Designing a minibinder against a heavy metal-associated domain

The starting design is a 91-residue minibinder that lays its helices 1 and 4 against a heavy metal-associated domain-containing protein from Microbacterium. All structures and binding effects here are computed, and none comes from an experiment.

Target: MTALRTQRRPNEAMKVEAMKGEAMNEQSYAVEGMTCAHCAGAVDREVRRIEGVADVRVDVAAGIVTVSSASAIADADVVAAVDDAGYTVVSGR

Starting design: PPPRMSRAEAIAMRRRLRDARYNPRAFVDVLGDILEAVEPYIDERDPYALELLDDLEDLRRKIKYTDDPEAAALYIDQAIGVFYDLSERMA

This is the structural model for those sequences.
């Protein structure tokens, strides 16, 4: 049983394992006006409302929100969520 | 029980505050109008909502009477964040 295909191809195995593992896509956005704990919480809550978002991390000192998901999240959906929180995306992905 | 604020109304108020953030006099006026408008939605039996409301009243006074523009900007940023939390309890 030393055939050429003793295991799956690395790319396929990596894709399958990554999809099992939690969030595989990470998308980062610079957010204007995000200078306190309340604003980090606001952005976190609104971005988590987006369908498909697995996790959100907010770096208040850097003014950056990072969105984790199994599939890519549309930039427009993140922009709208941040706007609904009362803040503004100035760059990303 | 008090009426519920729609999500669209909450978002509109958040945007009004954000849009005034670079003009402290305008921000004080907009926040005052918002605090008056949200009064029917406040549940007086919700101590956290009352705390957030008191915090906003305090921040509004600090913004109005502070001569330091950097301090005013920090108070404004705090007020935007505190209002998000209050608006979530009313929606």
């Amino acid at each position: 049983m030393t055939a050429l295909r003793t295991q799956r191809r690395p790319n396929e195995a990596m894709k399958v394992e990554a999809m099992k593992g939690e969030a595989m896509n990470e998308q980062s956005y610079a957010v204007e006006g995000m200078t306190c704990a309340h604003c980090a919480g606001a952005v976190d809550r609104e971005v988590r409302r987006i369908e498909g978002v697995a996790d959100v991390r907010v770096d208040v000192a850097a003014g950056i929100v990072t969105v984790s998901s199994a599939s890519a999240i549309a930039d427009a959906d993140v922009v709208a969520a941040v706007d609904d929180a009362g803040y503004t995306v100035v760059s990303g992905r | 029980p008090p009426p519920r604020m729609s999500r669209a109304e909450a978002i509109a108020m958040r945007r009004r505050l954000r849009d005034a953030r670079y003009n402290p006099r305008a921000f004080v006026d907009v926040l005052g109008d918002i605090l008056e408008a949200v009064e029917p939605y406040i549940d007086e039996r919700d101590p956290y909502a009352l705390e957030l409301l008191d915090d906003l009243e305090d921040l509004r006074r600090k913004i109005k009477y502070t001569d330091d523009p950097e301090a005013a900007a920090l108070y404004i940023d705090q007020a935007i964040g505190v209002f998000y939390d209050l608006s979530e309890r009313m929606a």

On binder helix 1, Arg7, Arg14, Arg15 and Arg18 form salt bridges with an acidic target patch of Glu46, Asp83 and Asp84. Binder helix 4 runs past the target's Thr35, His38, Arg45 and Tyr87. Each round alters the parent, meaning the best design so far, and is compared with it.

Round 1. What does G81L do in helix 4? Result: predicted affinity falls sharply, and the variant cannot be placed reliably. Binder Gly81 only grazes the target's His38, Cys39 and Tyr87. The helix probably lies too close here to admit a leucine, and the parent stays.

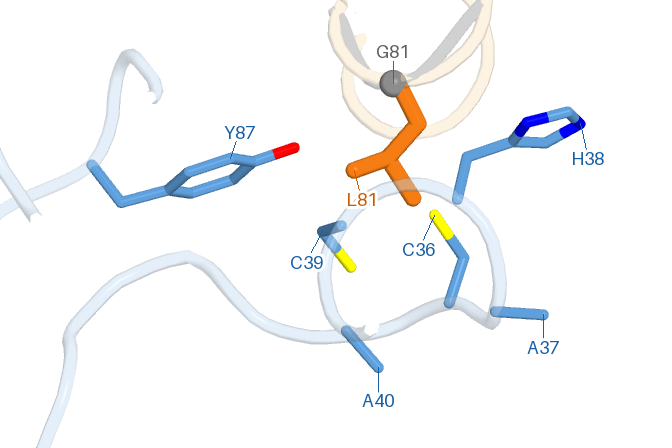
G81L overlaid on the parent's pose near target His38, Cys39 and Tyr87, with the old residue gray, the new one orange and the target blue. Throughout, dashed lines are the polar contacts of just the one model drawn; some don't hold up in repeat predictions, and the text doesn't count them.

Round 2. How does I11V/Y84Q fare? Result: the modelled interface deteriorates badly, leaving the pose uncertain. In the parent, Ile11 rests against target Asp84, while Tyr84 lies across target Ala42, Arg45, Glu46 and Ala85 and hydrogen-bonds to Glu46. Losing that broad ring is a plausible cause, though the pair cannot separate the effects.

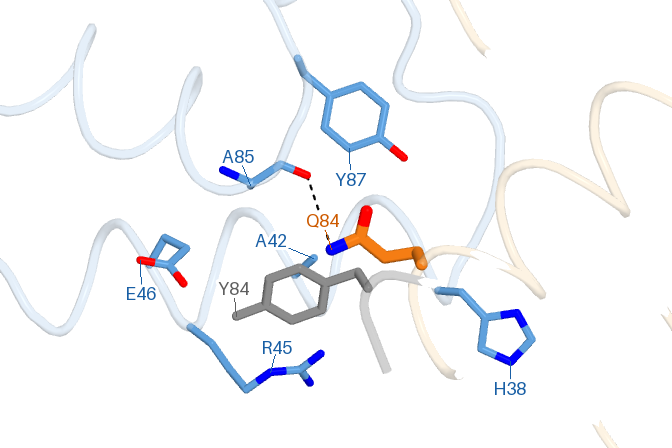
Y84Q among target Ala42, Arg45, Glu46 and Ala85.

Round 3. What follows from R15A in helix 1? Result: predicted affinity decreases. Binder Arg15 forms salt bridges with target Asp83 and Asp84, whereas alanine makes no lasting contact. The acidic patch appears to reward a long, positive side chain, so arginine stays.

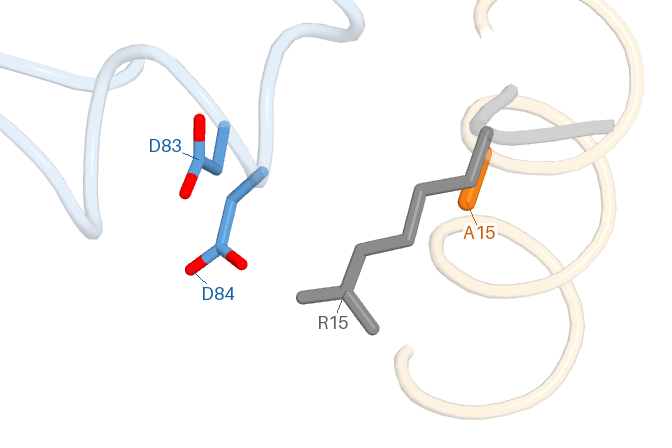
R15A opposite target Asp83 and Asp84.

Round 4. What about D85S/R89E in helix 4? Result: predicted affinity rises, and this becomes the parent. Binder Ser85 keeps the aspartate's hydrogen bond to target His38 but gives up its salt bridge with Arg45. Position 89 stays off the target either way. Elsewhere, binder Arg21 gains a salt bridge with target Glu32, Asp77 shifts from target Thr35 to Gly33, and Arg18 leaves target Tyr87. Neither substitution can be credited alone.

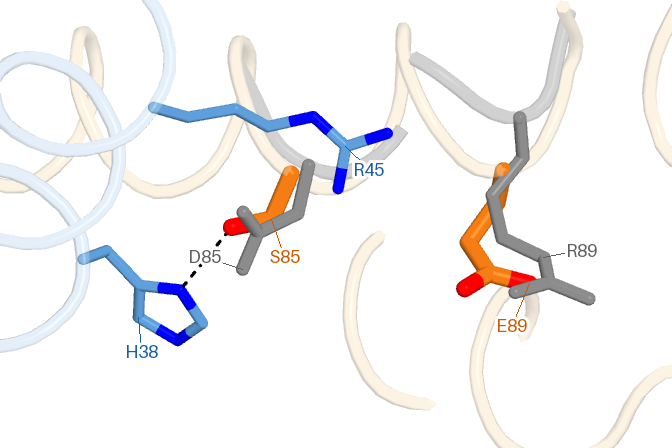
D85S/R89E with target His38 and Arg45.

Round 5. How does E88Q compare? Result: predicted affinity is lower. In the new parent, Glu88 of helix 4 forms a salt bridge with target Arg45, although it also sits near the like-charged Glu46. Glutamine still touches Arg45 but is neutral. The lost attraction seems to outweigh any relief from repulsion, and glutamate remains.

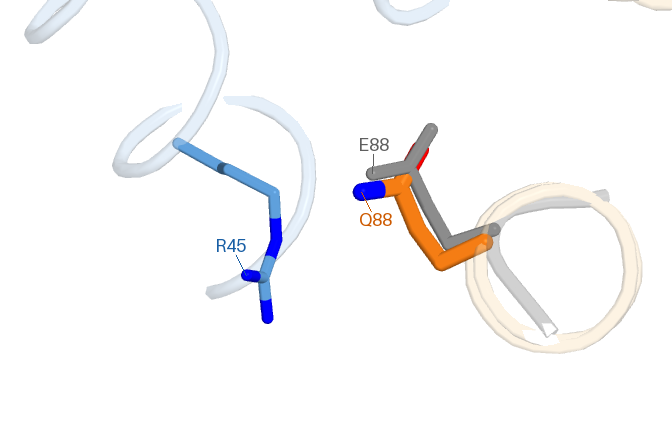
E88Q beside target Arg45.

Round 6. What happens with Q78K/V82E in helix 4? Result: the pair is predicted to weaken binding. Lys78 loses the glutamine's contact with target Cys36, while Glu82 touches target His38 as valine does. Binder Arg18 returns to target Tyr87, but Arg21 lets go of target Glu32. Either new charge could be responsible, and neither is kept.

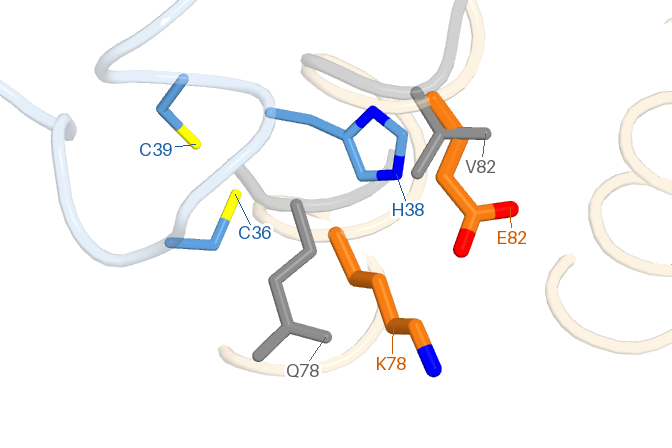
Q78K/V82E near target Cys36, His38 and Cys39.

Round 7. Does A73Q in helix 4 make a difference? Result: the modelled interface improves, and Gln73 is carried forward. Neither alanine nor glutamine makes a persistent contact with the target, so the contacts do not explain the gain.

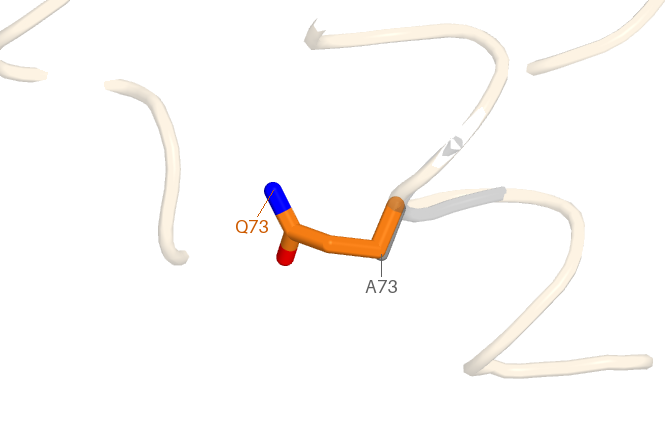
A73Q, with no target residue near enough to draw.

Round 8. What is the effect of E88R? Result: predicted affinity is much lower. The salt bridge with target Arg45 gives way to neighbouring positive charges. Among other shifts, binder Arg21 loses its bridge to target Glu32, and Gln78 leaves target Cys36. Glutamate ahead of glutamine, with arginine far behind, suggests that Arg45 sets the charge preference here.

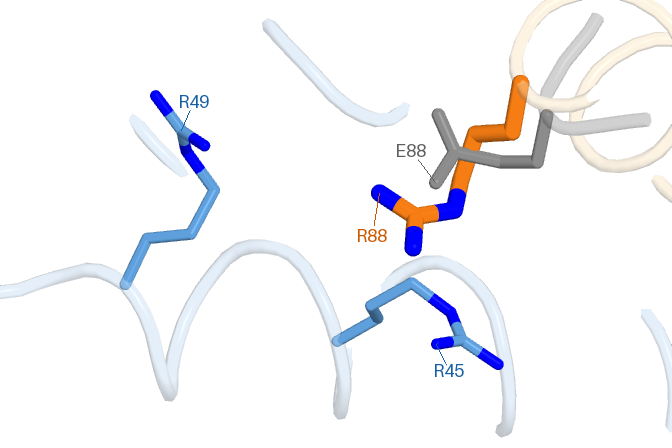
E88R near target Arg45 and Arg49.

Round 9. Where does R21I/L74F lead? Result: it is predicted to weaken binding greatly. Ile21 in helix 1 cannot replace the salt bridge with target Glu32. Phe74 in helix 4 settles against target Thr35, which leucine only brushes, but binder Asp77 loses a backbone hydrogen bond to target Tyr87, and Arg14 slips off target Ala85. The added contact apparently cannot offset these losses.

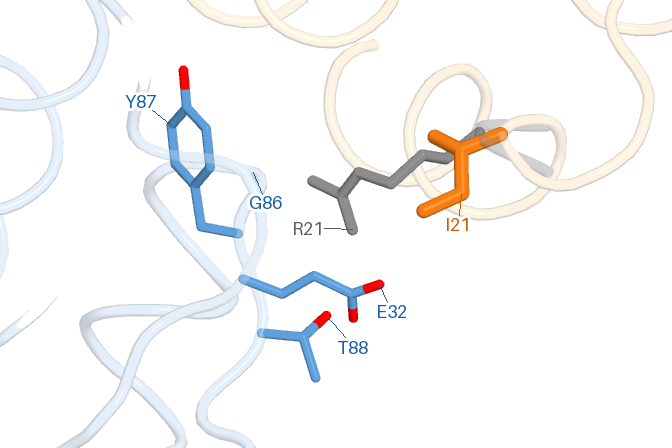
R21I near target Glu32 and Tyr87.

Round 10. How does the binder respond to Y84W? Result: predicted affinity drops steeply, and no dependable pose emerges. Tryptophan is aromatic too, but it is bulkier and lacks the hydroxyl that tyrosine offers target Glu46. The site around target Ala42 and Ala85 seems to need tyrosine's particular shape and polarity.

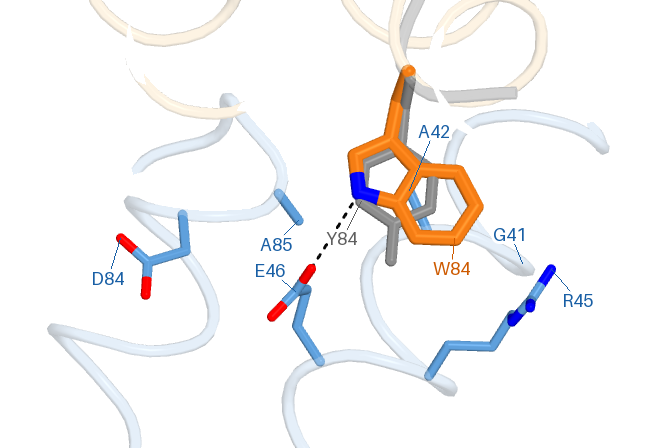
Y84W among target Ala42, Arg45, Glu46 and Ala85.

Round 11. What does R7K change in helix 1? Result: predicted affinity decreases markedly. Binder Arg7 bridges target Glu46 and Asp84 and leans on Arg49. Lysine keeps the Glu46 bridge and remains near the like-charged Arg49, but loses the rest, and binder Arg14 leaves target Ala85. Arginine's broad guanidinium group probably spans the acids in a way lysine's amine cannot.

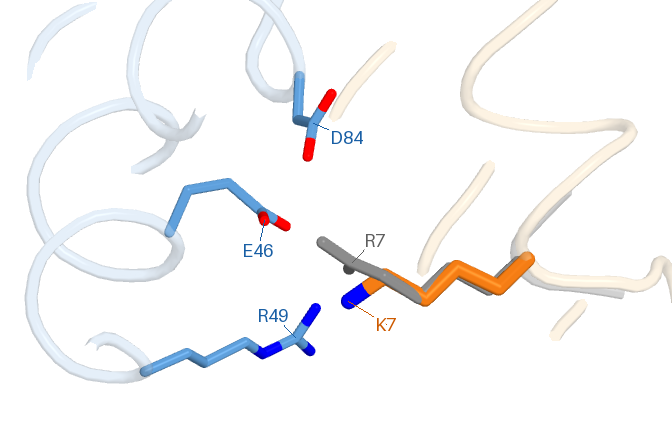
R7K with target Glu46, Arg49 and Asp84.

Round 12. How does I11V/M90L perform? Result: predicted affinity falls. Binder Val11 still touches target Asp84, and position 90 in helix 4 stays clear of the target, so the contacts offer no evident cause. Since I11V is compatible with a defined pose here, Y84Q is the likelier source of the larger loss in round 2.

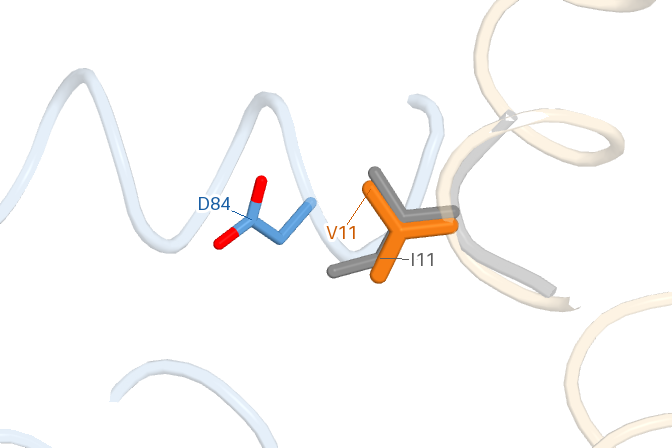
I11V against target Asp84.

Round 13. What comes of R21F/I80V? Result: the modelled interface deteriorates severely. Phe21 forfeits the salt bridge with target Glu32, while Val80 in helix 4 still meets target Gly86 and Tyr87. Binder Asp77, Gln78 and Glu88 also lose contacts. Both variants lacking Arg21 do poorly, which suggests its charge matters, though each carries a second substitution.

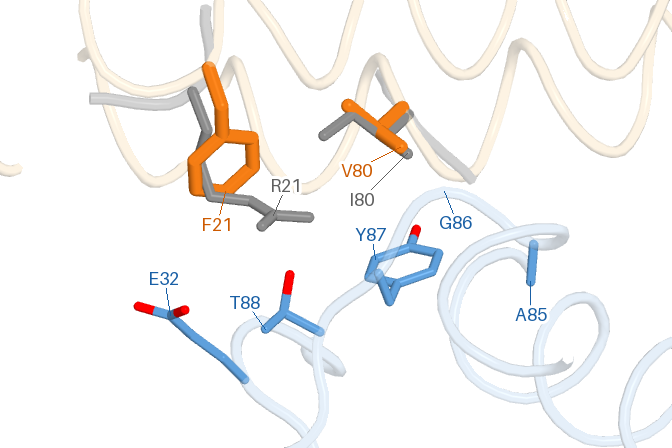
R21F/I80V near target Glu32, Gly86 and Tyr87.

Round 14. And R7A/I11R, both in helix 1? Result: predicted affinity is far lower. Ala7 gives up the bridges to target Glu46 and Asp84, and Arg11 neither takes them over nor keeps isoleucine's contact with Asp84. An arginine one turn along the helix seems no substitute, even though the net charge is unchanged.

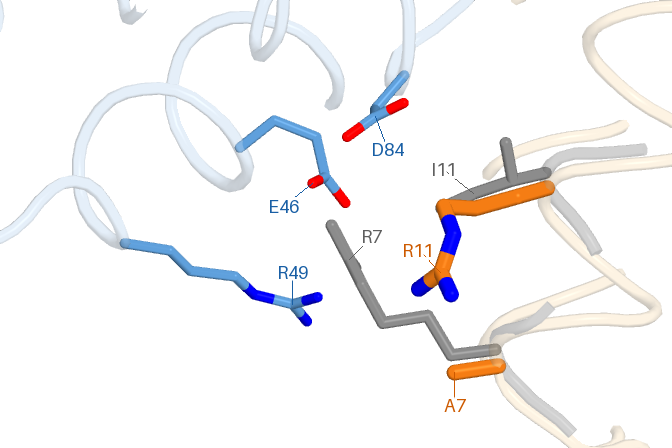
R7A/I11R opposite target Glu46, Arg49 and Asp84.

Round 15. What does Q78V/V82T bring? Result: a large decrease in predicted affinity. Binder Val78 still reaches target Cys36, but Thr82 only skims target His38, where valine sits snugly. That seems a small change for such a loss. Valine's modest helix propensity at position 78 might contribute, but the cause is unresolved.

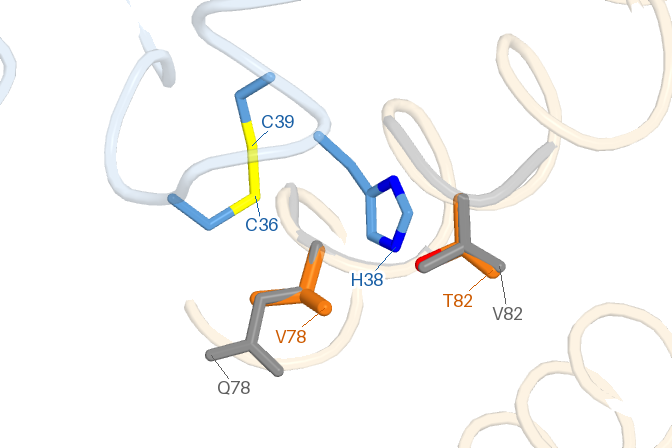
Q78V/V82T near target Cys36 and His38.

Round 16. How does G81K turn out? Result: it is predicted to weaken binding substantially, and the pose becomes unreliable. In this parent, the backbone of Gly81 hydrogen-bonds to target Tyr87. Charged lysine fares as poorly as nonpolar leucine, which points to a lack of room.

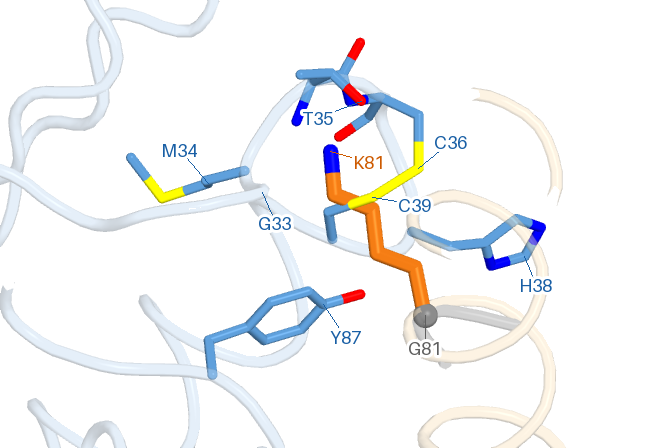
G81K overlaid on the parent's pose near target His38, Cys39 and Tyr87.

Round 17. What does D77Y do in helix 4? Result: predicted affinity increases, and the substitution is kept. Binder Tyr77 preserves the aspartate's contact with target Gly33 and its backbone hydrogen bond to Tyr87. It also lies against target Glu32 and Tyr87 and hydrogen-bonds to Glu32. The ring probably covers more of these loops while removing a negative charge near an acidic residue.

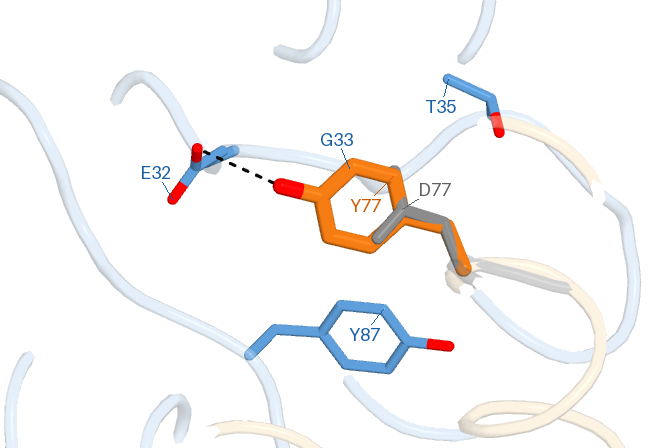
D77Y among target Glu32, Gly33, Thr35 and Tyr87.

The best design carries A73Q/D77Y/D85S/R89E. Its predicted affinity is much higher than that of the starting design, and its interface is modelled with confidence.

Final design: PPPRMSRAEAIAMRRRLRDARYNPRAFVDVLGDILEAVEPYIDERDPYALELLDDLEDLRRKIKYTDDPEAAQLYIYQAIGVFYSLSEEMA

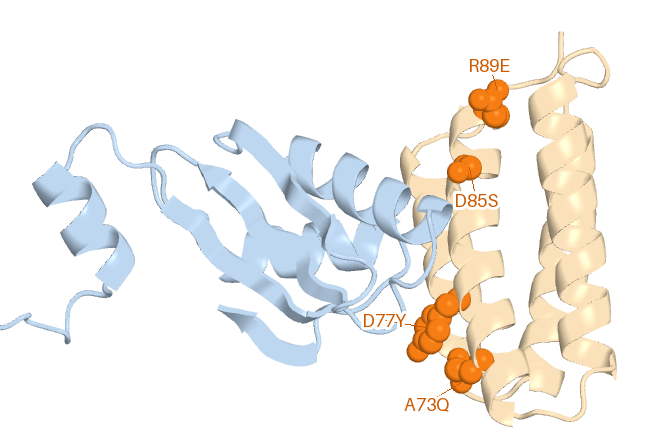
The final complex, with the target pale blue, the binder pale orange and the substituted side chains as orange spheres.

What does this target want? On binder helix 1, the predictions favor arginines facing its acids: Arg7 and Arg14 toward Glu46 and Asp84, Arg15 and Arg18 toward Asp83, and probably Arg21 toward Glu32. On helix 4, they favor tyrosine at 77 over the target's loops, glycine at 81 where space looks tight, tyrosine at 84 beside target Glu46, and glutamate at 88 opposite target Arg45. Binder Ile11, Gln78, Ile80, Val82 and Ser85 complete the fit, though they are changed only in pairs. The predictions argue against bulk at 81, other side chains at 84, a neutral or positive residue at 88, and shortening Arg7 or Arg15.